Side-chain recognition between a nanobody and a Paenibacillus hydrolase

The target is an alpha/beta fold hydrolase from an unclassified Paenibacillus, possibly a single domain of it: MQLYETMVNNQGVYIHVAEVHRKLRNEQTSLVIIPGLSESAEDYIAIMEKLTPRHIVVITLRGRGRSDSPASGYTLEDHISDIDAAICHLELEQFVLMGYSRGVSYQLGYAVQNPERIQV

The starting binder is a nanobody (VHH) of 118 residues: QVKLEESGGGLVQAGGSLRLSCAASGSIDDIYDIGWFRQAPGKEREFVADISWSLDSEYYADSVKGRFTIYRDNYKNTVYLQMNSLKPEDTAVYYCNADLYYTVKDYWGQGTQVTVSS

Structure prediction before any mutation:
């Protein structure tokens, strides 16, 4: 298993990004996952590894898991900017966006602002 | 900064074998994995195989699974691609690629030509 982990700087807020199968990003459309508060990124990646291999990205938003927890700045737009910072860092042009729980709201906000990047 | 140098390409008959080498130098402690891509004339570059620098995992494209084997020499900073049962459709320039920890910047070798005649 090949798991990439990095911290992406979003204007001073560091966002944890985990990936599997990065070299497959051009073989099939990447799957980008926004976990909910009660879900572990590591557990989700482990389950997805047992499926057909593809590039999978898990973005942990601010205030959660291994990402920074600033004292303020938790608007919808702040969360959307975390997604955008991670996507720009990864240089992804098109991908399938998947969210769980509150992550669904943030992914929908991002998709409305960036329709050209979302594969339907 | 990482430099990659491929070698081992050449002309071979269908059904034959070749072994490609990818020698890494420079800031090799930053390498996460090394893999191989290939590009035939007029086609997009496609993934072939990948191996973790820690030797935890190997992955192959479906088109080469069972015929190609990727492995690392523990004493040399070199990754090998053993290519068996070669077919004319394996003809391409083969590139090695290194992904690094903590950045999306990757490094490519110059490529080595593999030609499989029928």
């Amino acid at each position: 298993m090949q798991l990439y982990e990095t911290m992406v700087n979003n204007q001073g807020v560091y966002i944890h990004v985990a990936e599997v199968h990065r070299k497959l990003r051009n073989e099939q459309t990447s799957l980008v996952i926004i976990p909910g508060l009660s879900e572990s990124a590591e557990d989700y990646i482990a389950i997805m590894e047992k499926l057909t291999p593809r590039h999978i990205v898990v973005i942990t938003l601010r205030g959660r898991g291994r990402s920074d927890s600033p004292a303020s700045g938790y608007t919808l737009e702040d969360h959307i900017s975390d997604i955008d910072a991670a996507i720009c860092h990864l240089e992804l042009e098109q991908f399938v966006l998947m969210g769980y729980s509150r992550g669904v709201s943030y992914q929908l906000g991002y998709a409305v602002q960036n329709p050209e990047r979302i594969q339907v | 900064q990482v430099k990659l140098e491929e070698s081992g390409g050449g002309l071979v008959q269908a059904g034959g074998s070749l072994r490609l080498s990818c020698a890494a130098s420079g800031s090799i402690d930053d390498i996460y994995d090394i893999g191989w891509f290939r590009q035939a004339p007029g086609k997009e570059r496609e993934f072939v195989a990948d191996i973790s620098w820690s030797l935890d995992s190997e992955y192959y494209a479906d088109s080469v699974k069972g015929r190609f084997t990727i492995y690392r020499d523990n004493y040399k900073n070199t990754v090998y691609l053993q290519m068996n049962s070669l077919k004319p459709e394996d003809t391409a320039v083969y590139y090695c690629n290194a992904d690094l920890y903590y950045t999306v910047k990757d490094y490519w070798g110059q490529g080595t030509q593999v030609t499989v005649s029928s």

Residues are numbered sequentially along each chain, without an antibody numbering scheme. Target residues are always marked as such, and all others belong to the nanobody. Every structure and outcome here is a computed prediction, and none has been measured.

The site includes the target's N-terminal loop and strand (M1 to T6), its H21 and the helical stretch that follows (R22 to E27), and a patch formed by its H89, L90 and E91. In the starting design, D33, D50 and D99, one from each CDR loop, form salt bridges with target K23, while framework residues F37 and F47 pack against it. Y32 lies along the target's strand, and CDR3 reaches across to the patch around target L90. Each round mutates the best design so far, called the incumbent, and is judged against it.

Round 1 introduces S57→T, Y59→T and A98→S, and predicted affinity stands below the incumbent's. Y59 in CDR2 packs against target H21, whereas S57 only grazes target M1 and Q2, and A98 grazes target K23. The variant yields no reliable pose. Threonine may be too short to replace the tyrosine, but any of the mutations could be responsible.

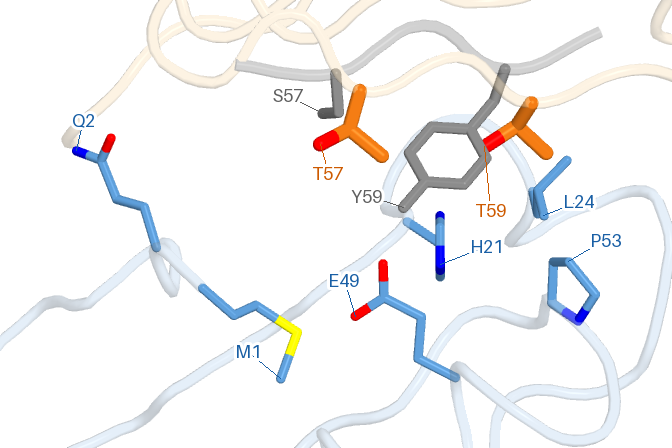
Y59→T and S57→T near target M1, Q2 and H21, with old side chains in gray, new ones in orange and target residues in blue. In every panel, a dashed line is a polar contact in that particular model; only those that persist from model to model count as bonds in the text.

Round 2 pairs N97→D with T103→S, and the variant looks like a worse binder in the model. In CDR3, N97 hydrogen-bonds to target K23, and the backbone of T103 bonds to target R22. The new contacts cannot be placed with confidence. Aspartate might seem a natural partner for lysine, but another carboxylate among those already there could bring more repulsion than attraction.

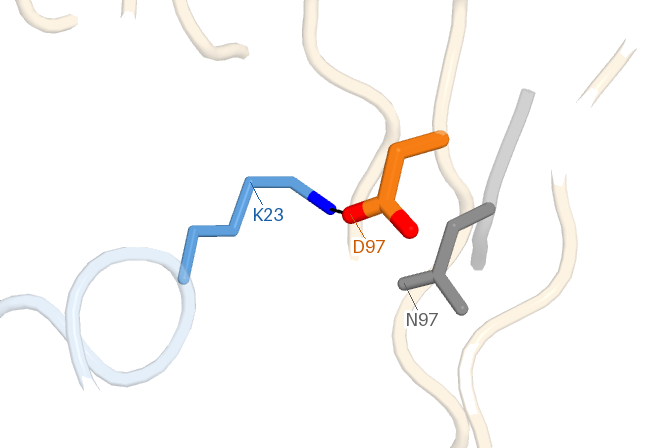
N97→D beside target K23.

With S52→Y and Y59→E in round 3, predicted binding is essentially unaffected. Tyrosine packs on target Q2 as serine does, and glutamate trades packing on target H21 for a hydrogen bond. D50 loses its salt bridge to target K23, while D33 gains packing there and D99 gains a bridge to target R25. The exchanges appear to cancel, and the incumbent stays.

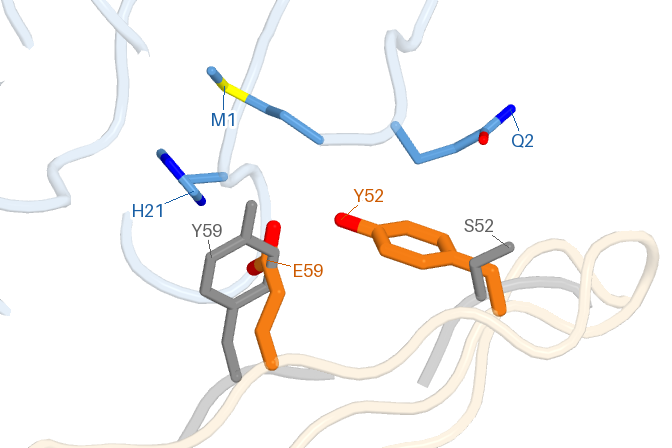
Y59→E and S52→Y with target M1, Q2 and H21.

After D50→H and T103→Y in round 4, computed affinity falls far below the incumbent's. D50 packs on target Q2 and K23 and pairs with the lysine's charge, and no dependable pose survives the mutations. Round 3 gives up that salt bridge at no net cost, so the bulk of either new ring may matter more than the missing charge.

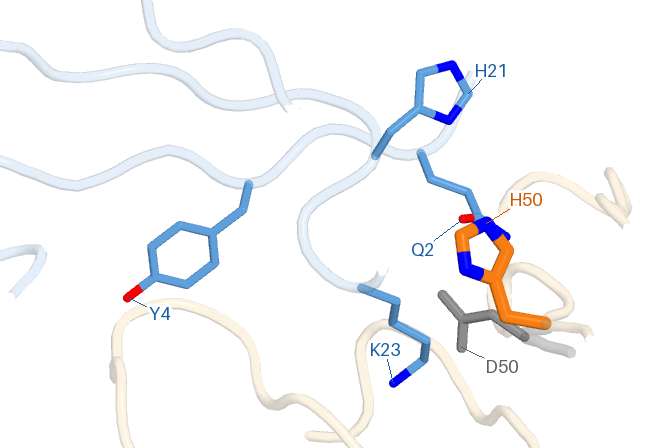
D50→H among target Q2, Y4, H21 and K23.

Round 5 combines I28→T, D56→G and V104→P, giving what is predicted to be a worse binder. I28 in CDR1 and D56 in CDR2 have no persistent target contact, while V104 rests on target H89, L90 and E91. Glycine loosens a backbone and proline restricts it, but with the variant's pose uncertain, the loss cannot be assigned.

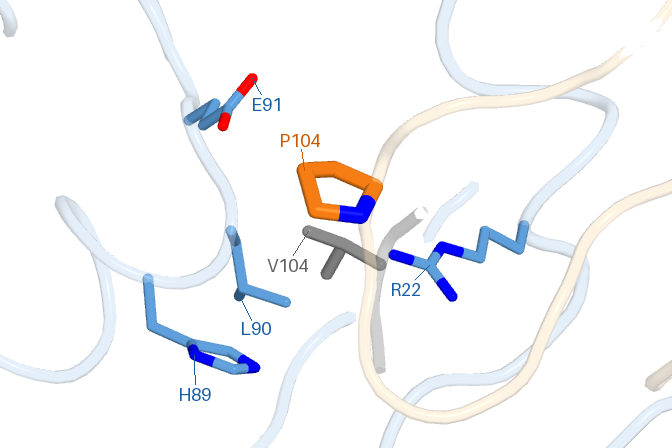
V104→P near target R22, H89, L90 and E91.

Under D56→S and Y59→M in round 6, modelled binding is about the same. Position 56 remains without a steady partner. Methionine keeps the packing on target H21 and also reaches target L24, suggesting that a flexible hydrophobic chain can stand in for the ring. The starting design remains the incumbent.

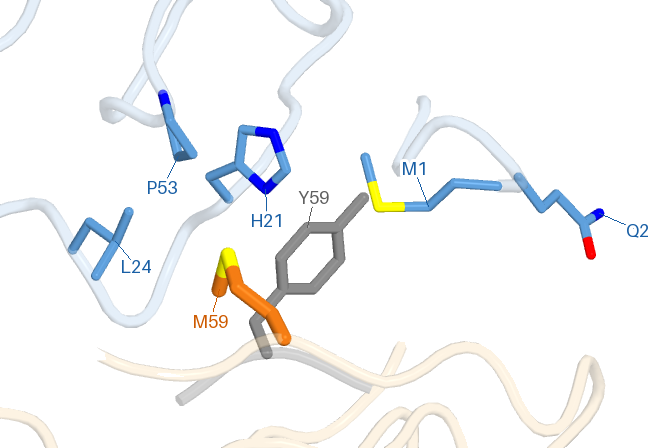
Y59→M with target Q2, H21, L24 and P53.

Round 7 makes G35→V alone, and predicted affinity lies far below the incumbent's. G35, at the end of CDR1, is in marginal contact with target K23, and the valine variant finds no convincing pose. The absence of a side chain here probably leaves room for the lysine, which a branched residue would obstruct.

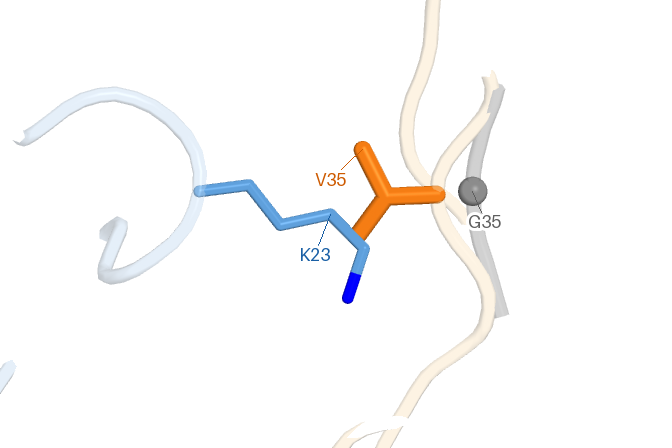
G35→V, laid onto the earlier design's pose, beside target K23.

The Y32→D and A98→Q variant of round 8 is modelled as a much worse binder. Y32 packs along target Q2, L3 and Y4 and hydrogen-bonds to the backbone of that leucine, while A98 only brushes target K23. No trustworthy pose emerges. Aspartate removes a broad packing surface and glutamine adds bulk near the lysine, and either could be costly.

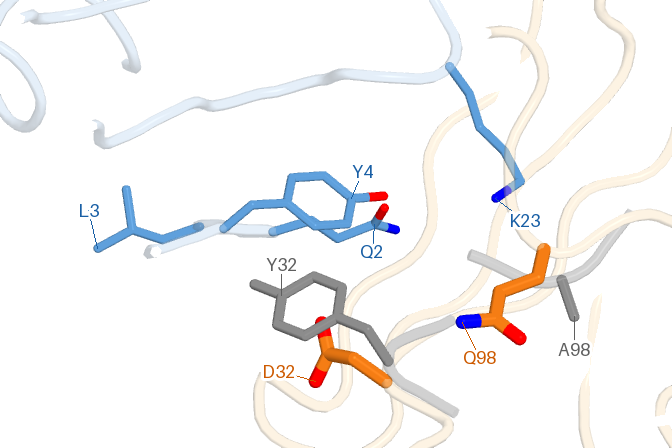
Y32→D and A98→Q, laid onto the earlier design's pose, with target Q2, L3, Y4 and K23.

With D99→W, L100→Y and T103→Q in round 9, predicted binding suffers severely. D99 packs on target R22 and bridges to target K23, L100 skims that arginine, and the T103 backbone bonds to it. The variant's placement is unresolved. Exchanging an acid for a large indole plausibly suits this basic surface poorly, although the mutations are not separated.

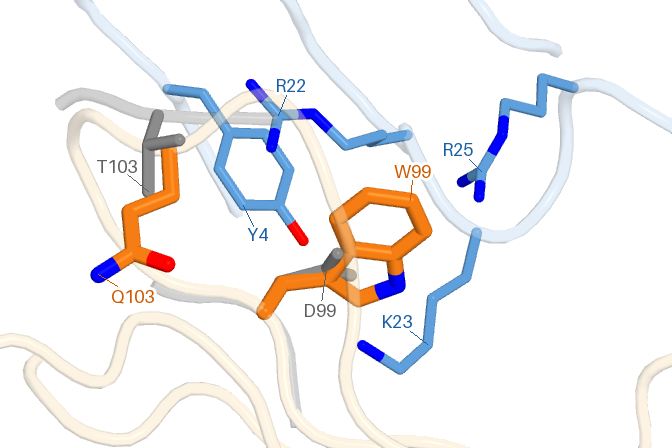
D99→W and T103→Q, laid onto the earlier design's pose, with target Y4, R22, K23 and R25.

Round 10 tests Y32→H alone, and predicted affinity rises above the incumbent's. Histidine keeps the hydrogen bond to the backbone of target L3 and the packing on target Y4, but no longer packs on target Q2 or L3. Elsewhere, Y59 gains packing on target L24 and D50 loses its salt bridge to target K23. The smaller ring may fit the strand more comfortably while still offering a polar group. This variant becomes the incumbent.

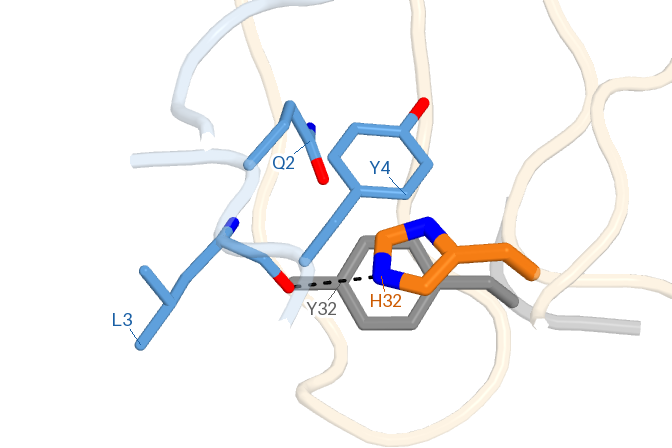
Y32→H against target Q2, L3 and Y4.

Round 11 brings L100→E and Y101→A, and the variant is expected to be a better binder. Position 100 bonds through its backbone to target R22 both before and after. Y101 has no lasting contact, the alanine lightly touches target Y4, E5 and R22, and Y59 loses its packing on target L24. These contacts do little to explain the gain, though added negative charge may suit the basic helix. Both mutations are carried forward.

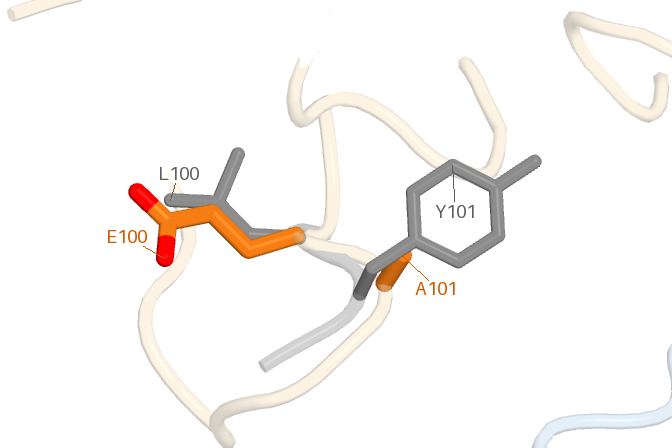
L100→E and Y101→A, with no target residue close enough to be drawn.

With H32→Q in round 12, computed binding suffers badly. The histidine bonds to the backbone of target L3 and packs on target Y4, whereas the glutamine variant has no credible pose. Glutamine can also donate a hydrogen bond, so polarity alone seems insufficient. The results with tyrosine, histidine, aspartate and glutamine together suggest a need for a flat ring.

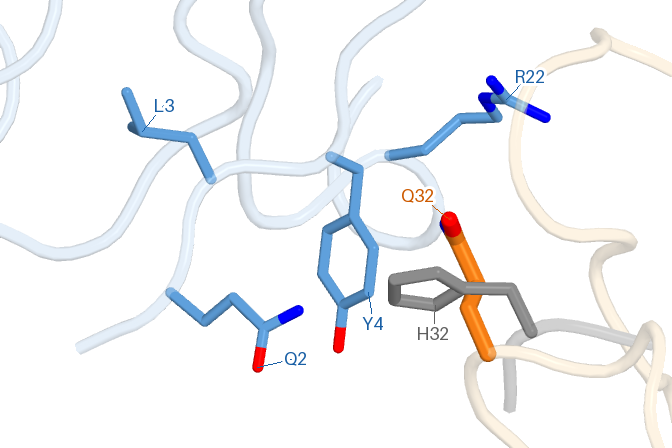
H32→Q with target Q2, L3, Y4 and R22.

After S52→M, E58→G and Y59→R in round 13, expected affinity stands far below the incumbent's. S52 and E58 sit at the fringe of target Q2, and Y59 packs on target H21 and P53. The model cannot settle on a pose. Arginine brings positive charge toward an already basic site, and glycine may loosen CDR2, but neither effect is isolated.

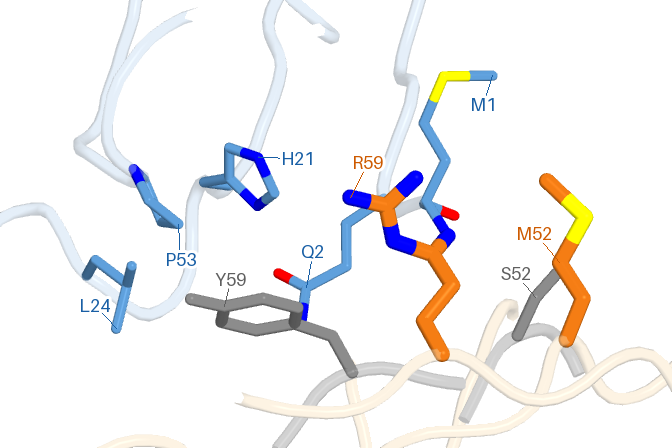
Y59→R and S52→M near target Q2, H21, L24 and P53.

Round 14 combines I34→V, S52→V and V104→P, producing a better predicted binder. V52 packs on target Q2, which serine only grazes. Y59 now packs on that glutamine too, D50 switches from packing on it to a hydrogen bond, and D99 gains a salt bridge to target R25. Position 34 still just touches target K23, and proline retains valine's packing on target L90 and E91. A closer fit around the glutamine may explain the gain. Proline, also present in round 5, is evidently acceptable in this setting, and all three mutations are kept.

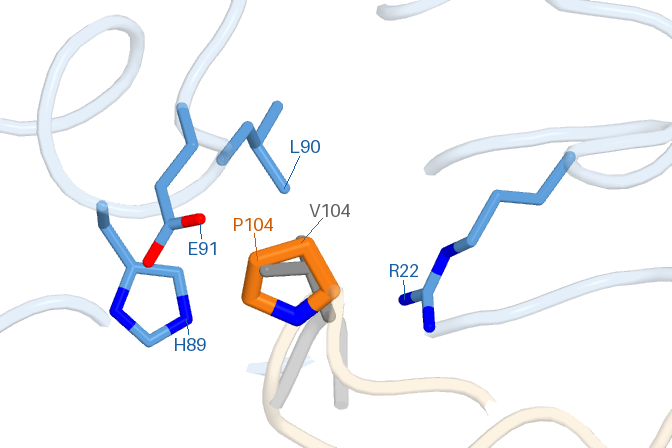
V104→P with target R22, H89, L90 and E91.

With V34→W alone in round 15, predicted binding suffers heavily. Tryptophan, like valine, has only slight contact with target K23. D50 regains its packing on target Q2 and its bridge to the lysine, but F47 loses packing on target E27 and S57 loses a hydrogen bond to target Q2. The large ring probably disturbs the nanobody's own packing and shifts the binding face, and the restored salt bridge does not compensate.

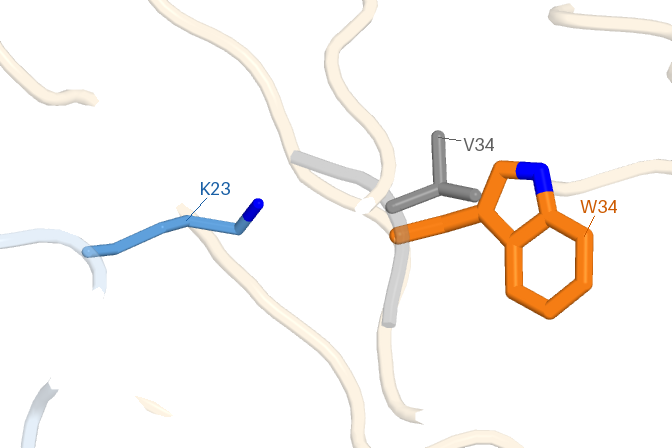
V34→W near target K23.

Round 16 makes D33→K and T103→S, and modelled affinity drops far below the incumbent's. D33 hydrogen-bonds to and packs on target Y4 and bridges to target K23, while the T103 backbone bonds to target R22. The variant cannot be positioned reliably. Repulsion between facing lysines is a likely cause, though T103→S also appears in the weaker design of round 2 and may contribute.

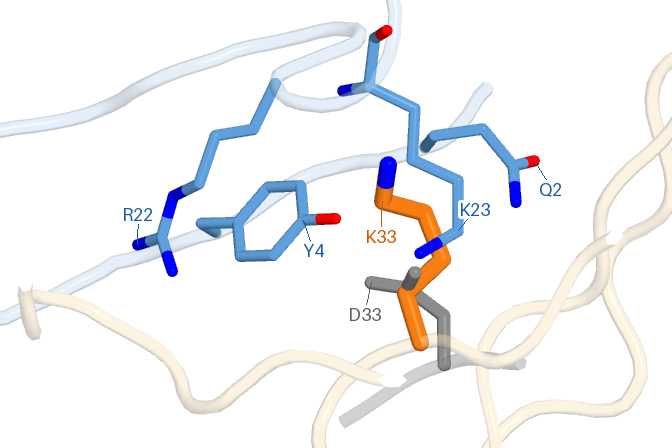
D33→K, laid onto the earlier design's pose, with target Q2, Y4, R22 and K23.

The D33→T and Y102→S variant of round 17 looks like a better binder in the model. Threonine keeps the hydrogen bond to target Y4 and replaces the salt bridge to target K23 with packing and a backbone hydrogen bond. D99 takes up bonding and packing with target Y4 while losing its bridge to target R25, and D50 again packs on target Q2. S102 gives up the tyrosine's packing on target T6 but keeps the backbone bond to target H89. Position 33 thus appears not to need a charge, although the credit cannot be divided. The pair enters the incumbent.

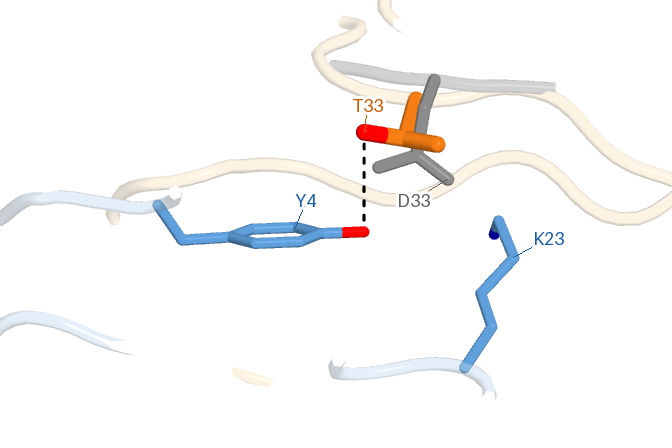
D33→T with target Y4 and K23.

With E58→T in round 18, predicted binding is effectively unchanged. Both residues make only glancing contact with target Q2, so the charge at this position seems to matter little. The incumbent keeps its glutamate.

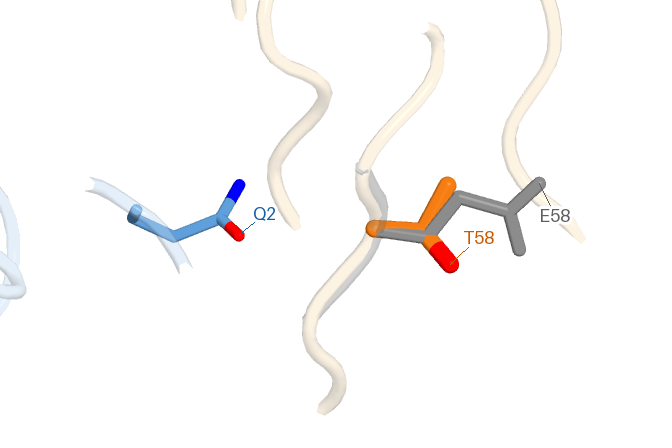
E58→T near target Q2.

After S54→D, D56→G and E58→T in round 19, computed affinity stands about level with the incumbent's. Positions 54 and 56 have no stable target contact before or after, and position 58 stays at the edge of target Q2. This part of CDR2 appears permissive, and none of the mutations is adopted.

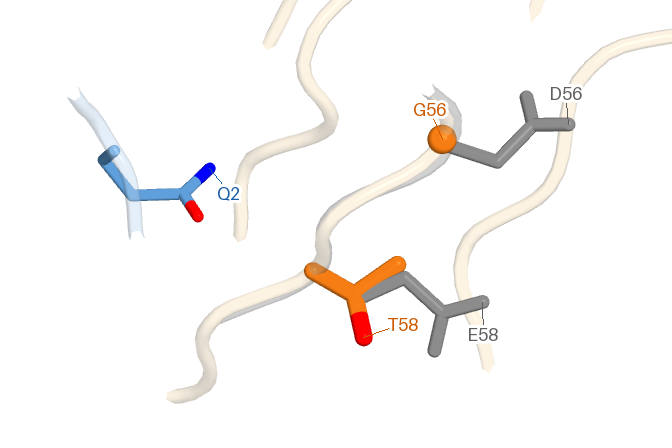
E58→T and D56→G, with target Q2.

The best design is that of round 17, carrying Y32→H, D33→T, I34→V, S52→V, L100→E, Y101→A, Y102→S and V104→P. It has a confidently modelled interface and is predicted to bind far better than the start: QVKLEESGGGLVQAGGSLRLSCAASGSIDDIHTVGWFRQAPGKEREFVADIVWSLDSEYYADSVKGRFTIYRDNYKNTVYLQMNSLKPEDTAVYYCNADEASTPKDYWGQGTQVTVSS

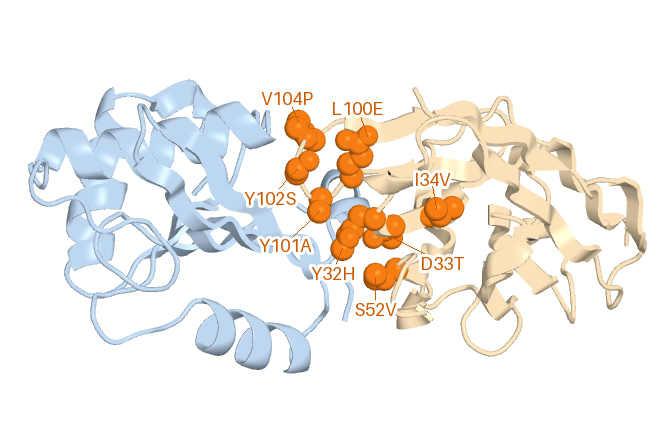
The final complex, with the target in pale blue, the binder in pale orange and side chains that differ from the start as orange spheres.

The predictions favor a binder that surrounds target K23 without crowding it. F37 and F47 supply aromatic packing, N97 hydrogen bonds, D99 a salt bridge and D50 further packing, while G35 appears to leave room. Position 33 is suited by a small hydrogen-bonding residue that also engages target Y4, and position 34 by a modest aliphatic one. Along the target's strand, position 32 favors a ring able to bond to the backbone, histidine above tyrosine. Target Q2 is held by hydrogen bonds from D50 and S57 and by packing from V52 and Y59, although position 59 also accepts methionine or glutamate in the combinations tried.

In CDR3, the favored design presents backbone from positions 100 to 103 to target R22 and H89, a compact nonpolar residue at 104 to the patch around target L90, and an acid at 106 to target R25. Positions 54, 56 and 58 offer some latitude. The clearest things to avoid are valine at 35, tryptophan at 34 and glutamine in place of the ring at 32. Less certainly, since they appear only in combinations, the predictions also disfavor positive charge at 33 or 59, bulky rings at 50 or 99, and replacement of T103.